The target is a glyoxalase/bleomycin resistance protein/dioxygenase superfamily protein from an unclassified Mesorhizobium: MKVLPQVLGATEMSNSFLGSLVQVCVVTRNYRRTIEGFVNLGIGPWTIRMIDGSNVSGIYRGQPADFSAKLCLANSQNMNWEVIEPISGRSIYAEFLMRHGEGVQHLAFNCNGIDYEERVRQFEERGYVAVQHGVIFGGIDFHYFSAEDDLRTTIEIYRVPPGYIFPKPDDWYPASPPTEPR

The starting design was a 68-residue minibinder: MQEVFFEVMDVFFELMLNSDDYKPYKDEFLEIFKLYDKIKKDEDPDEDEKEELEEEMEEFIEVLKEQL

The two are predicted to dock like this:
């Protein structure tokens, strides 16, 4: 008699390990064209930020990496959408462009109510090695686990501290949201 | 070997992110990447195989730099 896999437990779809999907990220050679496409489909407005060694402490394949990219974010309902255009240096984003061209580079999941460090250990225990990790904007921890052989994409988890306030973006597209009606 | 591999990456990604001139070299880079990953995961790697790959990477770096 075989023990049934953990996915056969509930009457609805199980997500007992990954938690909830919270972000989809597209890697592109042209961030502007891509966020314009998302706005045409009703996803926006977008913040736009340059990231580099001044605001990311990244480790790529076990070594400090000094990469730069355009990082664009939009919220739509309960989803965060991300568009990344790598500009320079070693990163999993540049690696993805090299292997696959433009496309959905990663899916991000919440930590499923579990401490971030324990989640990292749980992914590693299942055989998913961190290919890039670090701290962005002085306070957000992130880990990328390569799952391209299994899932054709990368899995991210990240931790935003309570009460965290994102730095002011460099720009908005199509415009900053109104603060209050007048 | 890791240091040389990262230099291959640096030069290749500089070419790729700034032009289309990387395209003729993509297949060779992917093969180097695959061989590097294979050797990196090996608990008892063949020292001749490591040396051969490192020499190949050094030659490839020179070729790529001519394109910058």
């Amino acid at each position: 008699m075989k023990v049934l896999p953990q996915v056969l437990g509930a009457t609805e779809m199980s997500n007992s390990f990954l938690g909830s999907l919270v972000q989809v990220c597209v890697v592109t050679r042209n961030y502007r064209r891509t966020i314009e496409g998302f706005v045409n489909l009703g996803i926006g407005p977008w913040t736009i930020r340059m990231i580099d060694g001044s605001n990311v402490s990244g480790i790529y394949r076990g070594q400090p990496a000094d990469f730069s990219a355009k990082l664009c974010l939009a919220n739509s309902q309960n989803m965060n959408w991300e568009v990344i255009e790598p500009i320079s240096g070693r990163s999993i984003y540049a690696e993805f462009l090299m292997r696959h061209g433009e496309g959905v580079q990663h899916l991000a999941f919440n930590c499923n109510g579990i401490d971030y460090e324990e989640r990292v250990r749980q992914f590693e225990e299942r055989g998913y090695v961190a290919v890039q990790h670090g701290v962005i904007f002085g306070g957000i921890d992130f880990h990328y686990f390569s799952a391209e052989d299994d899932l054709r994409t990368t899995i991210e988890i990240y931790r935003v501290p309570p009460g965290y306030i994102f730095p002011k973006p460099d720009d908005w597209y199509p415009a900053s949201p109104p603060t209050e009606p007048r | 070997m890791q240091e040389v591999f990262f230099e291959v990456m640096d030069v290749f990604f500089e070419l790729m992110l700034n032009s289309d001139d990387y395209k003729p070299y993509k297949d060779e880079f992917l093969e180097i990447f695959k061989l590097y990953d294979k050797i990196k995961k090996d608990e008892d790697p063949d020292e001749d195989e490591k040396e051969e790959l490192e020499e190949e990477m050094e030659e490839f770096i020179e070729v790529l730099k001519e394109q910058l």

The site combined a target helix bearing Ala94, Glu95, Leu97, Met98 and Arg99 with the stretch from Pro86 to Arg90, plus Arg29, Tyr60, Arg61 and Gln63. The binder met it with helices 1 and 2. Nothing here was measured, and all structures and outcomes are computational predictions. Each design added mutations to the best binder so far, called the template.

The first design was Tyr22→His + Asp37→Glu, both in helix 2. Tyr22 had grazed target Arg29, and Asp37 had formed a salt bridge with target Arg61. The pair made for an essentially unchanged binder in the prediction. His22 stayed marginal, while the longer Glu37 reached both target Arg61 and Arg99, so an extra salt bridge brought no evident net benefit.

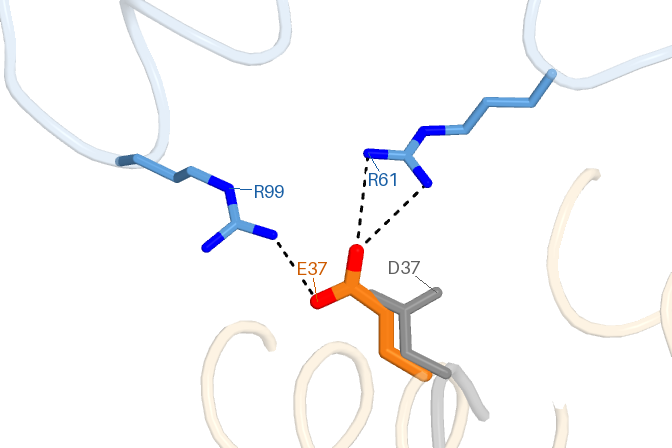
Asp37→Glu beside target Arg61 and Arg99, with the old side chain gray, the new one orange and target residues blue. Here and below, any dashes link polar atoms that lie close in one sampled model; the discussion ignores those that don't recur across predictions.

Next came Phe6→Ile + Phe29→Trp + Asp37→Leu. Phe6, in helix 1, had rested on target Gln63 and Arg90, Phe29 on target Met98, and Asp37 had paired with target Arg61. Predicted affinity moved downward. Ile6 and Trp29 both found additional partners, but Leu37 could not form a salt bridge, and binder Leu30 and Phe33 lost target Met98, perhaps crowded out by the tryptophan.

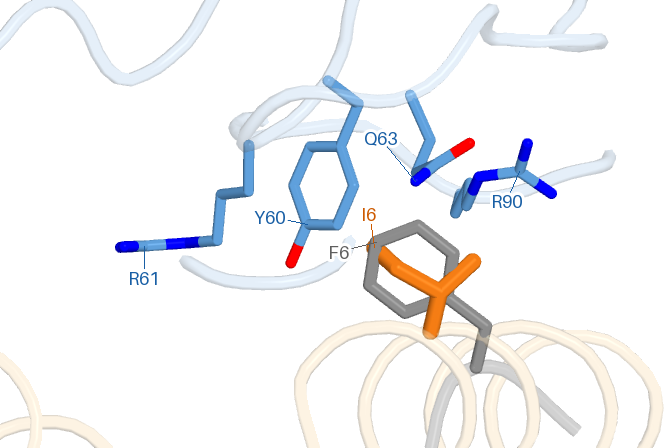
Phe6→Ile with target Tyr60, Arg61, Gln63 and Arg90.

Gln2→Glu + Phe29→Asn + Asp37→Val changed the same helix 2 positions, plus a glutamine that had brushed target Arg61 and Gln63. This was predicted to leave a far poorer binder, with no reliable placement on the target. A polar asparagine probably suited target Met98 badly, and valine offered no charge for pairing.

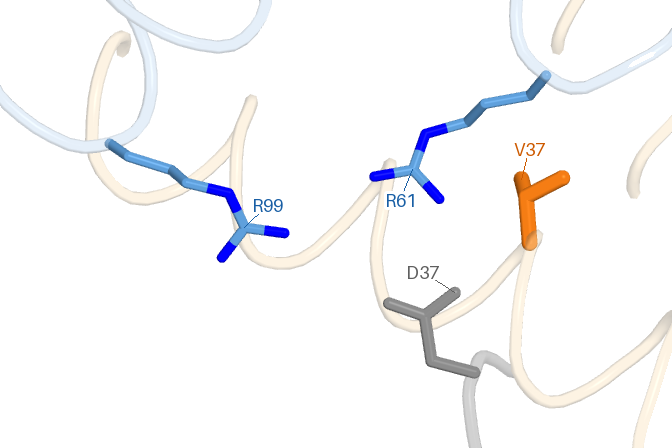
Asp37→Val, laid onto the template's pose, with target Arg61 and Arg99.

In Ser19→Thr + Phe29→Met, the loop serine had made no lasting contact, and Phe29 had leaned on target Met98. With these mutations, the modelled binder held the target more tightly, and it became the template. Thr19 grazed target Arg29 and Met29 kept target Met98, although the salt bridge from binder Asp37 disappeared. Flexible methionine may have fitted better than a rigid ring, but neither mutation was tested alone.

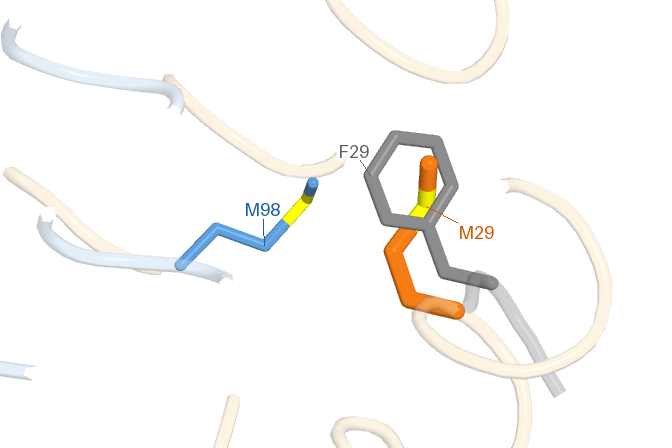
Phe29→Met beside target Met98.

Met9→Leu + Leu30→Glu altered both helices. Met9 had touched target Tyr60 and Arg90, and Leu30 target Met98 and Arg99. The change sharply decreased computed affinity. The binder shifted, and neither new residue held a contact. Placing a carboxylate against the hydrophobic target Met98 was a plausible cause.

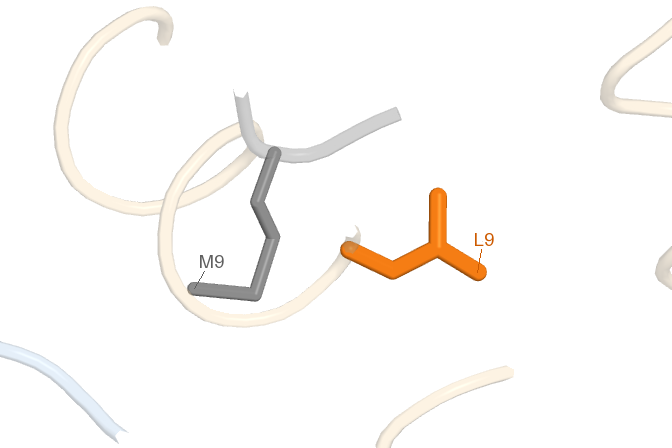
Met9→Leu, with the old binder laid onto the new pose.

Phe12→Leu + Lys26→His replaced a helix 1 ring that had pressed on target Met98 and a helix 2 lysine that had just reached it. The target was expected to be bound far worse than by the template. Leu12 kept that contact and His26 hydrogen-bonded to the same residue's backbone, but binder Met9 and Phe13 both lost target Arg90, suggesting that helix 1 sat less well.

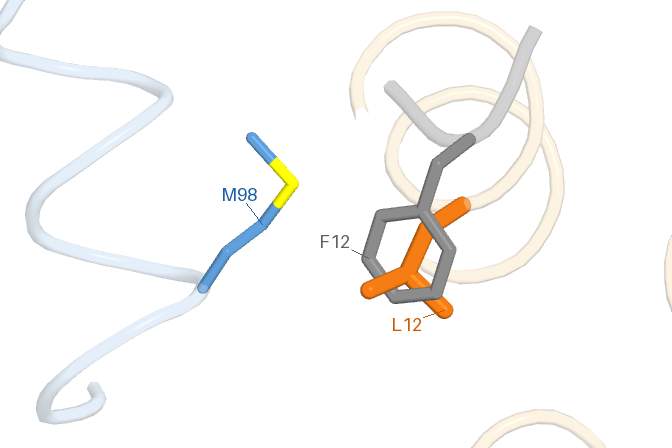
Phe12→Leu beside target Met98.

Then came Phe13→Leu + Lys26→Leu + Asp37→Glu. Phe13 had covered target Arg90, Ala94, Glu95 and Met98, while Lys26 and Asp37 had skimmed target Met98 and Arg61, respectively. The combination made for a better predicted binder and became the template. Leu13 retained target Arg90 and Ala94, Leu26 settled on target Met98, and Glu37 restored the salt bridge to target Arg61. Added hydrophobic cover and a longer acid could both have helped.

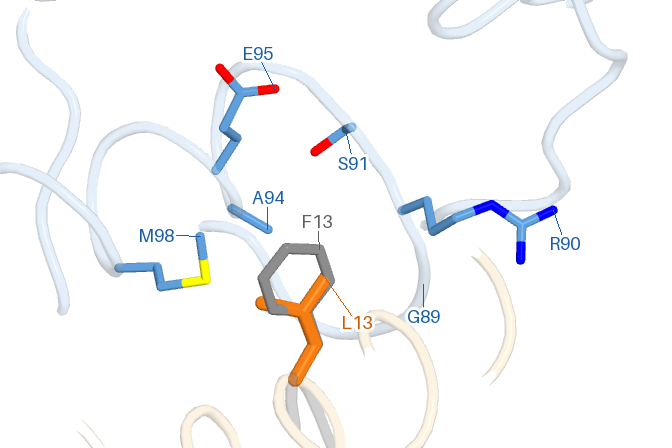
Phe13→Leu with target Arg90, Ala94, Glu95 and Met98.

Leu13→Phe + Lys34→Glu put the ring back where leucine had touched target Arg90 and Ala94, and reversed a helix 2 charge outside the interface. Computed affinity hardly moved. Phe13 regained target Glu95 and Met98, and Glu34 made no lasting contact. This suggested that position 13 had not driven the preceding gain.

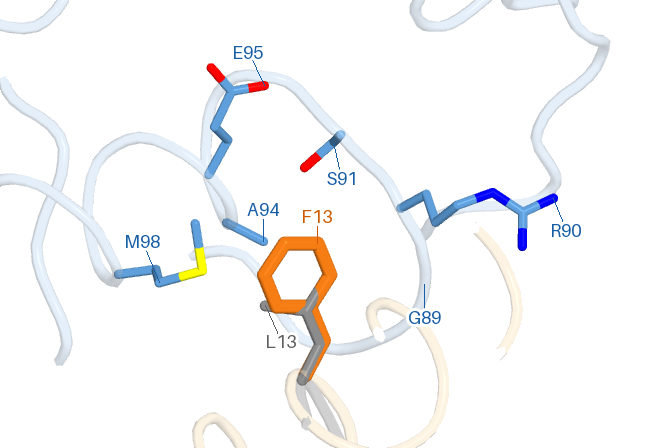
Leu13→Phe with target Arg90, Ala94, Glu95 and Met98.

Leu13→Ile + Met29→Trp + Glu37→Gln changed that same leucine, a methionine lying on target Met98, and the acid paired with target Arg61. It was predicted to leave a poorer binder. Trp29 hydrogen-bonded to the backbone of target Met98, but binder Leu30 and Phe33 lost that residue, and neutral Gln37 gave up the salt bridge. The earlier Trp29 design had shared these losses, so bulk and lost charge both remained suspects.

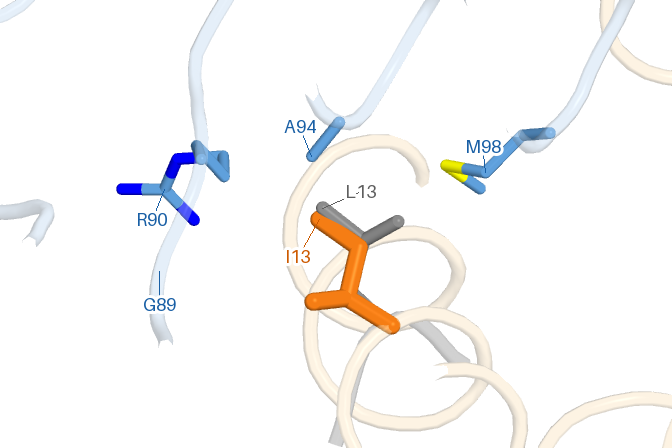
Leu13→Ile with target Gly89, Arg90, Ala94 and Met98.

Met9→Arg + Asp10→Glu + Met16→Lys lay along helix 1. Met9 had contacted target Arg90 and Met98, Asp10 had paired with target Arg90, and Met16 had covered target Leu97 and Met98. The variant was modelled as binding far more loosely, with no dependable pose. The new positive charges probably spoiled hydrophobic packing and were repelled by this arginine-rich site.

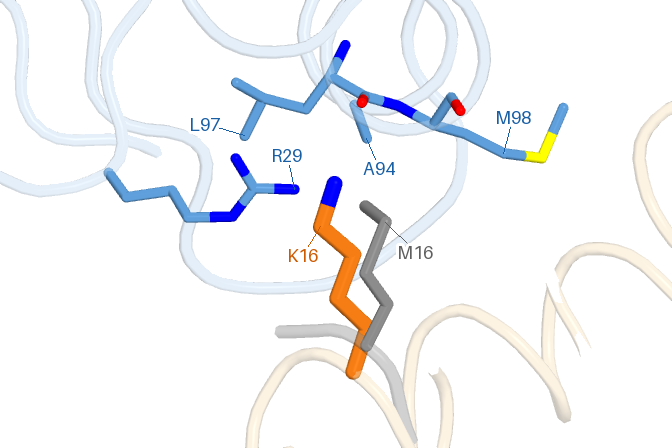
Met16→Lys, laid onto the template's pose, with target Arg29, Ala94, Leu97 and Met98.

Met9→Leu + Leu13→Phe exchanged two neighbors of target Arg90 for other hydrophobic residues. The change did not appreciably alter predicted affinity. Leu9 lay against target Tyr60 and Arg90, and Phe13 resumed its wider contacts. Since Leu9 was tolerated here, Glu30 looked the likelier cause of the earlier shifted pose, though the templates differed.

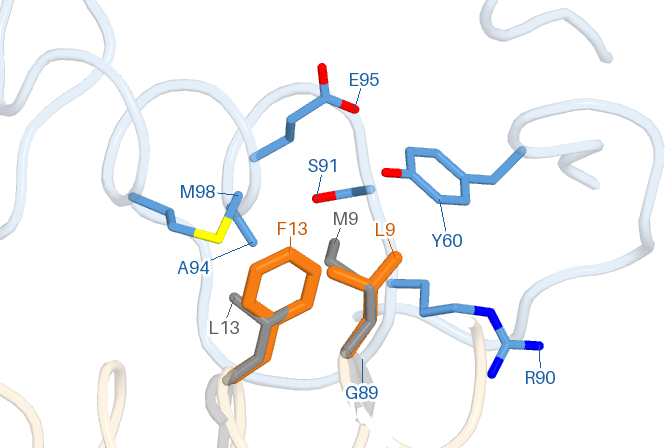
Leu13→Phe and Met9→Leu with target Tyr60, Arg90, Ala94 and Met98.

Met9→Leu + Leu13→Phe + Leu30→Thr also replaced the leucine touching target Met98 and Arg99. The target was expected to be bound about as well as by the template. Thr30 made no lasting contact, while binder Glu37 gained a salt bridge to target Arg99. Packing from position 30 was apparently dispensable here, hinting that glutamate's problem had been its charge.

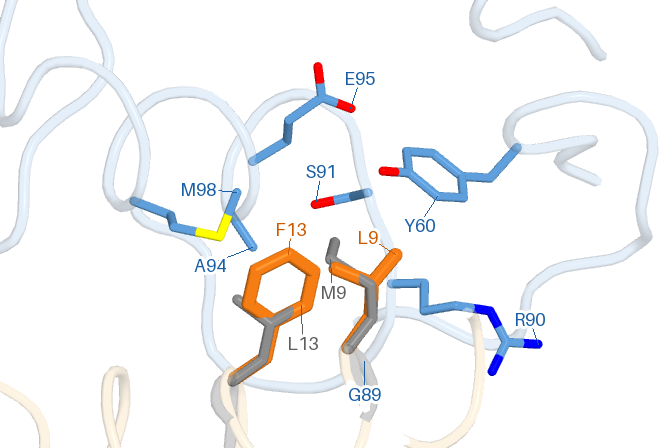
Leu13→Phe and Met9→Leu near target Tyr60, Arg90, Glu95 and Met98.

Met9→Leu + Leu13→Phe + Lys34→Glu combined the same helix 1 pair with a mutation of the noncontacting Lys34. It made for a practically unchanged binder in the prediction. Leu9 and Phe13 packed as before, and Glu34 stayed off the target, which probably explains why its charge mattered little.

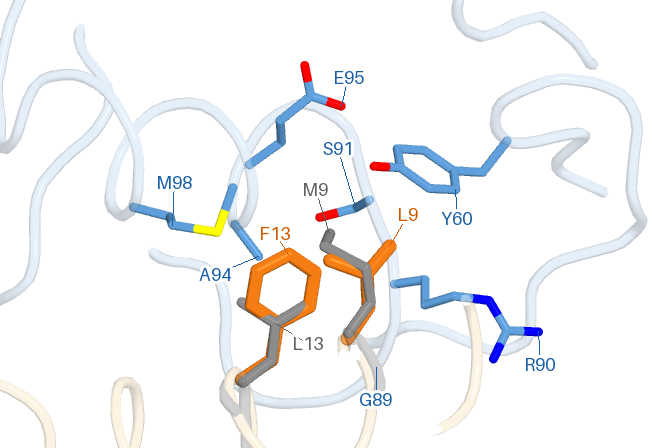
Leu13→Phe and Met9→Leu beside target Tyr60, Arg90, Ala94 and Glu95.

In Leu17→Ala + Leu26→Ile + Glu37→Arg, Leu17 of helix 1 had sat on target Pro86 and Ser88, Leu26 on target Met98, and Glu37 had paired with target Arg61. Predicted affinity moved steeply downward, and no trustworthy pose emerged. Alanine may have left a gap, and Arg37 would have faced a like charge, but the individual effects could not be separated.

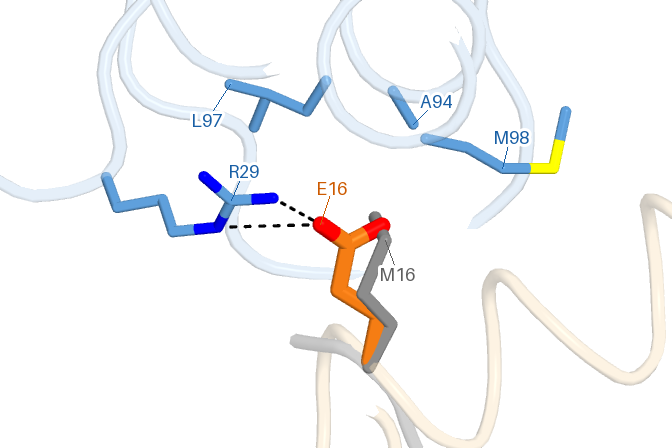
Met16→Glu, from the design described next, with target Arg29, Ala94, Leu97 and Met98.

Tested just before that, on the same template, Met9→Lys + Met16→Glu replaced the methionines that had together covered target Arg90, Leu97 and Met98. It was predicted to leave a far poorer binder, with no settled position. Designs with either charge at position 16 had now fared badly, consistent with a need for hydrophobic packing, although both also charged position 9.

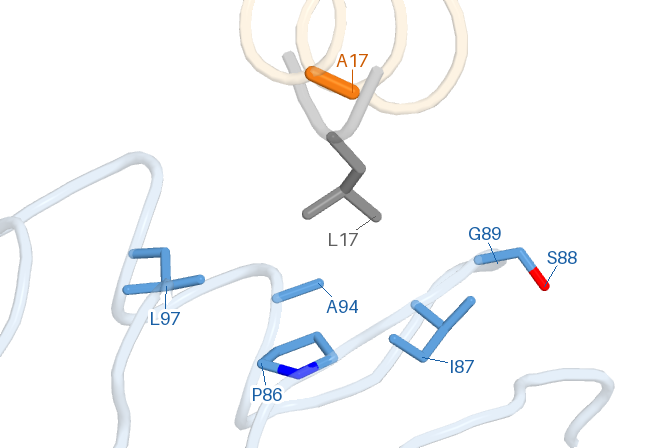
Leu17→Ala, from the design described previously, with target Pro86, Ile87 and Ser88.

Leu13→Phe + Leu30→Val + Lys50→Val altered the leucine on target Arg90 and Ala94, the one on target Met98 and Arg99, and a noncontacting helix 3 lysine. The modelled binder held the target much as before. Phe13 again spread more widely, Val30 kept target Met98, and Val50 stayed clear. A smaller hydrophobic residue seemed sufficient at position 30.

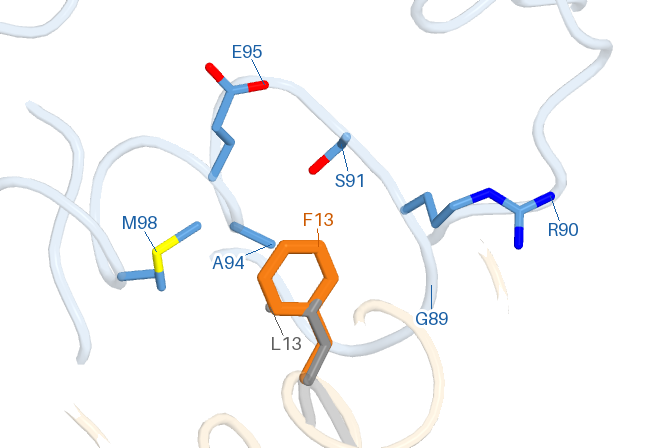
Leu13→Phe with target Arg90, Ala94, Glu95 and Met98.

Gln2→Leu + Asp10→Trp + Leu17→Thr replaced the peripheral glutamine, the acid paired with target Arg90, and the leucine on target Pro86 and Ser88. The change greatly decreased computed affinity and left the pose uncertain. Tryptophan could not keep the salt bridge and threonine offered less hydrophobic surface, so either may have been responsible.

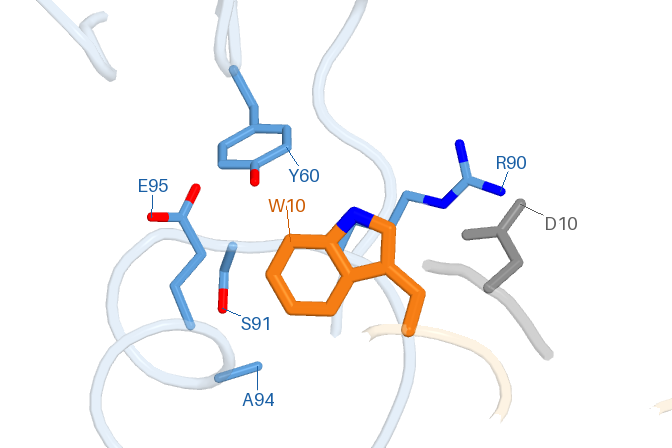
Asp10→Trp with target Tyr60, Arg90, Ala94 and Glu95.

In Val11→Asp + Tyr22→Lys, Val11 had made no lasting contact, while Tyr22 had hydrogen-bonded to target Arg29. The target was expected to be bound worse than by the template. Neither new residue engaged it. The lost hydrogen bond may have mattered, and aspartate, a poor helix former, could have weakened helix 1.

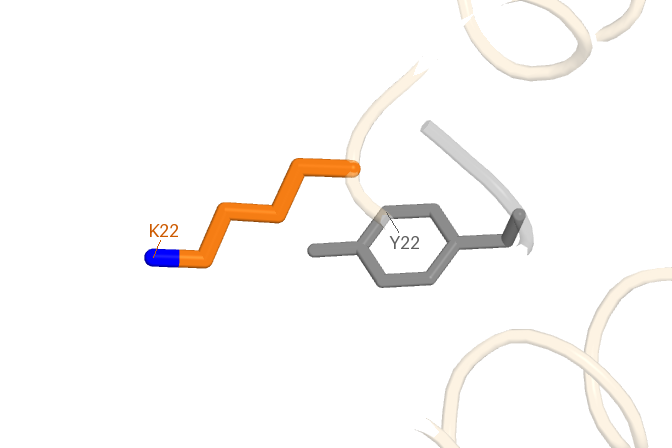
Tyr22→Lys, with the old binder laid onto the new pose.

The best design carried Phe13→Leu + Ser19→Thr + Lys26→Leu + Phe29→Met + Asp37→Glu and was predicted to bind far better than the start, with a confidently modelled interface: MQEVFFEVMDVFLELMLNTDDYKPYLDEMLEIFKLYEKIKKDEDPDEDEKEELEEEMEEFIEVLKEQL

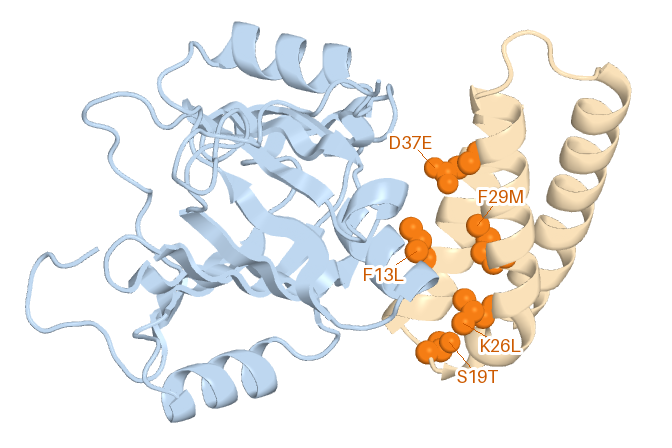
The final complex, with the target pale blue, the binder pale orange and the mutated side chains as orange spheres.

The predictions favored a hydrophobic cradle around target Met98, built from binder Met9, Phe12, Met16, Leu26, Met29, Leu30 and Phe33. Binder Phe6 and Leu13 extended the packing over target Arg90, and Leu17 covered target Pro86 and Ser88. The target's arginines were matched by polar partners, with binder Asp10 facing Arg90, Glu37 facing Arg61 and Tyr22 facing Arg29.

Within the binder, the predictions accepted Met or Leu at position 9, Leu or Phe at 13, and smaller uncharged residues at 30. They disfavored designs with charges at 9, 16 or 30, Trp or Asn at 29, smaller residues at 12 or 17, Lys at 22, or no acid at 10 or 37. Those mutations all came in combinations, so each warning is an inference.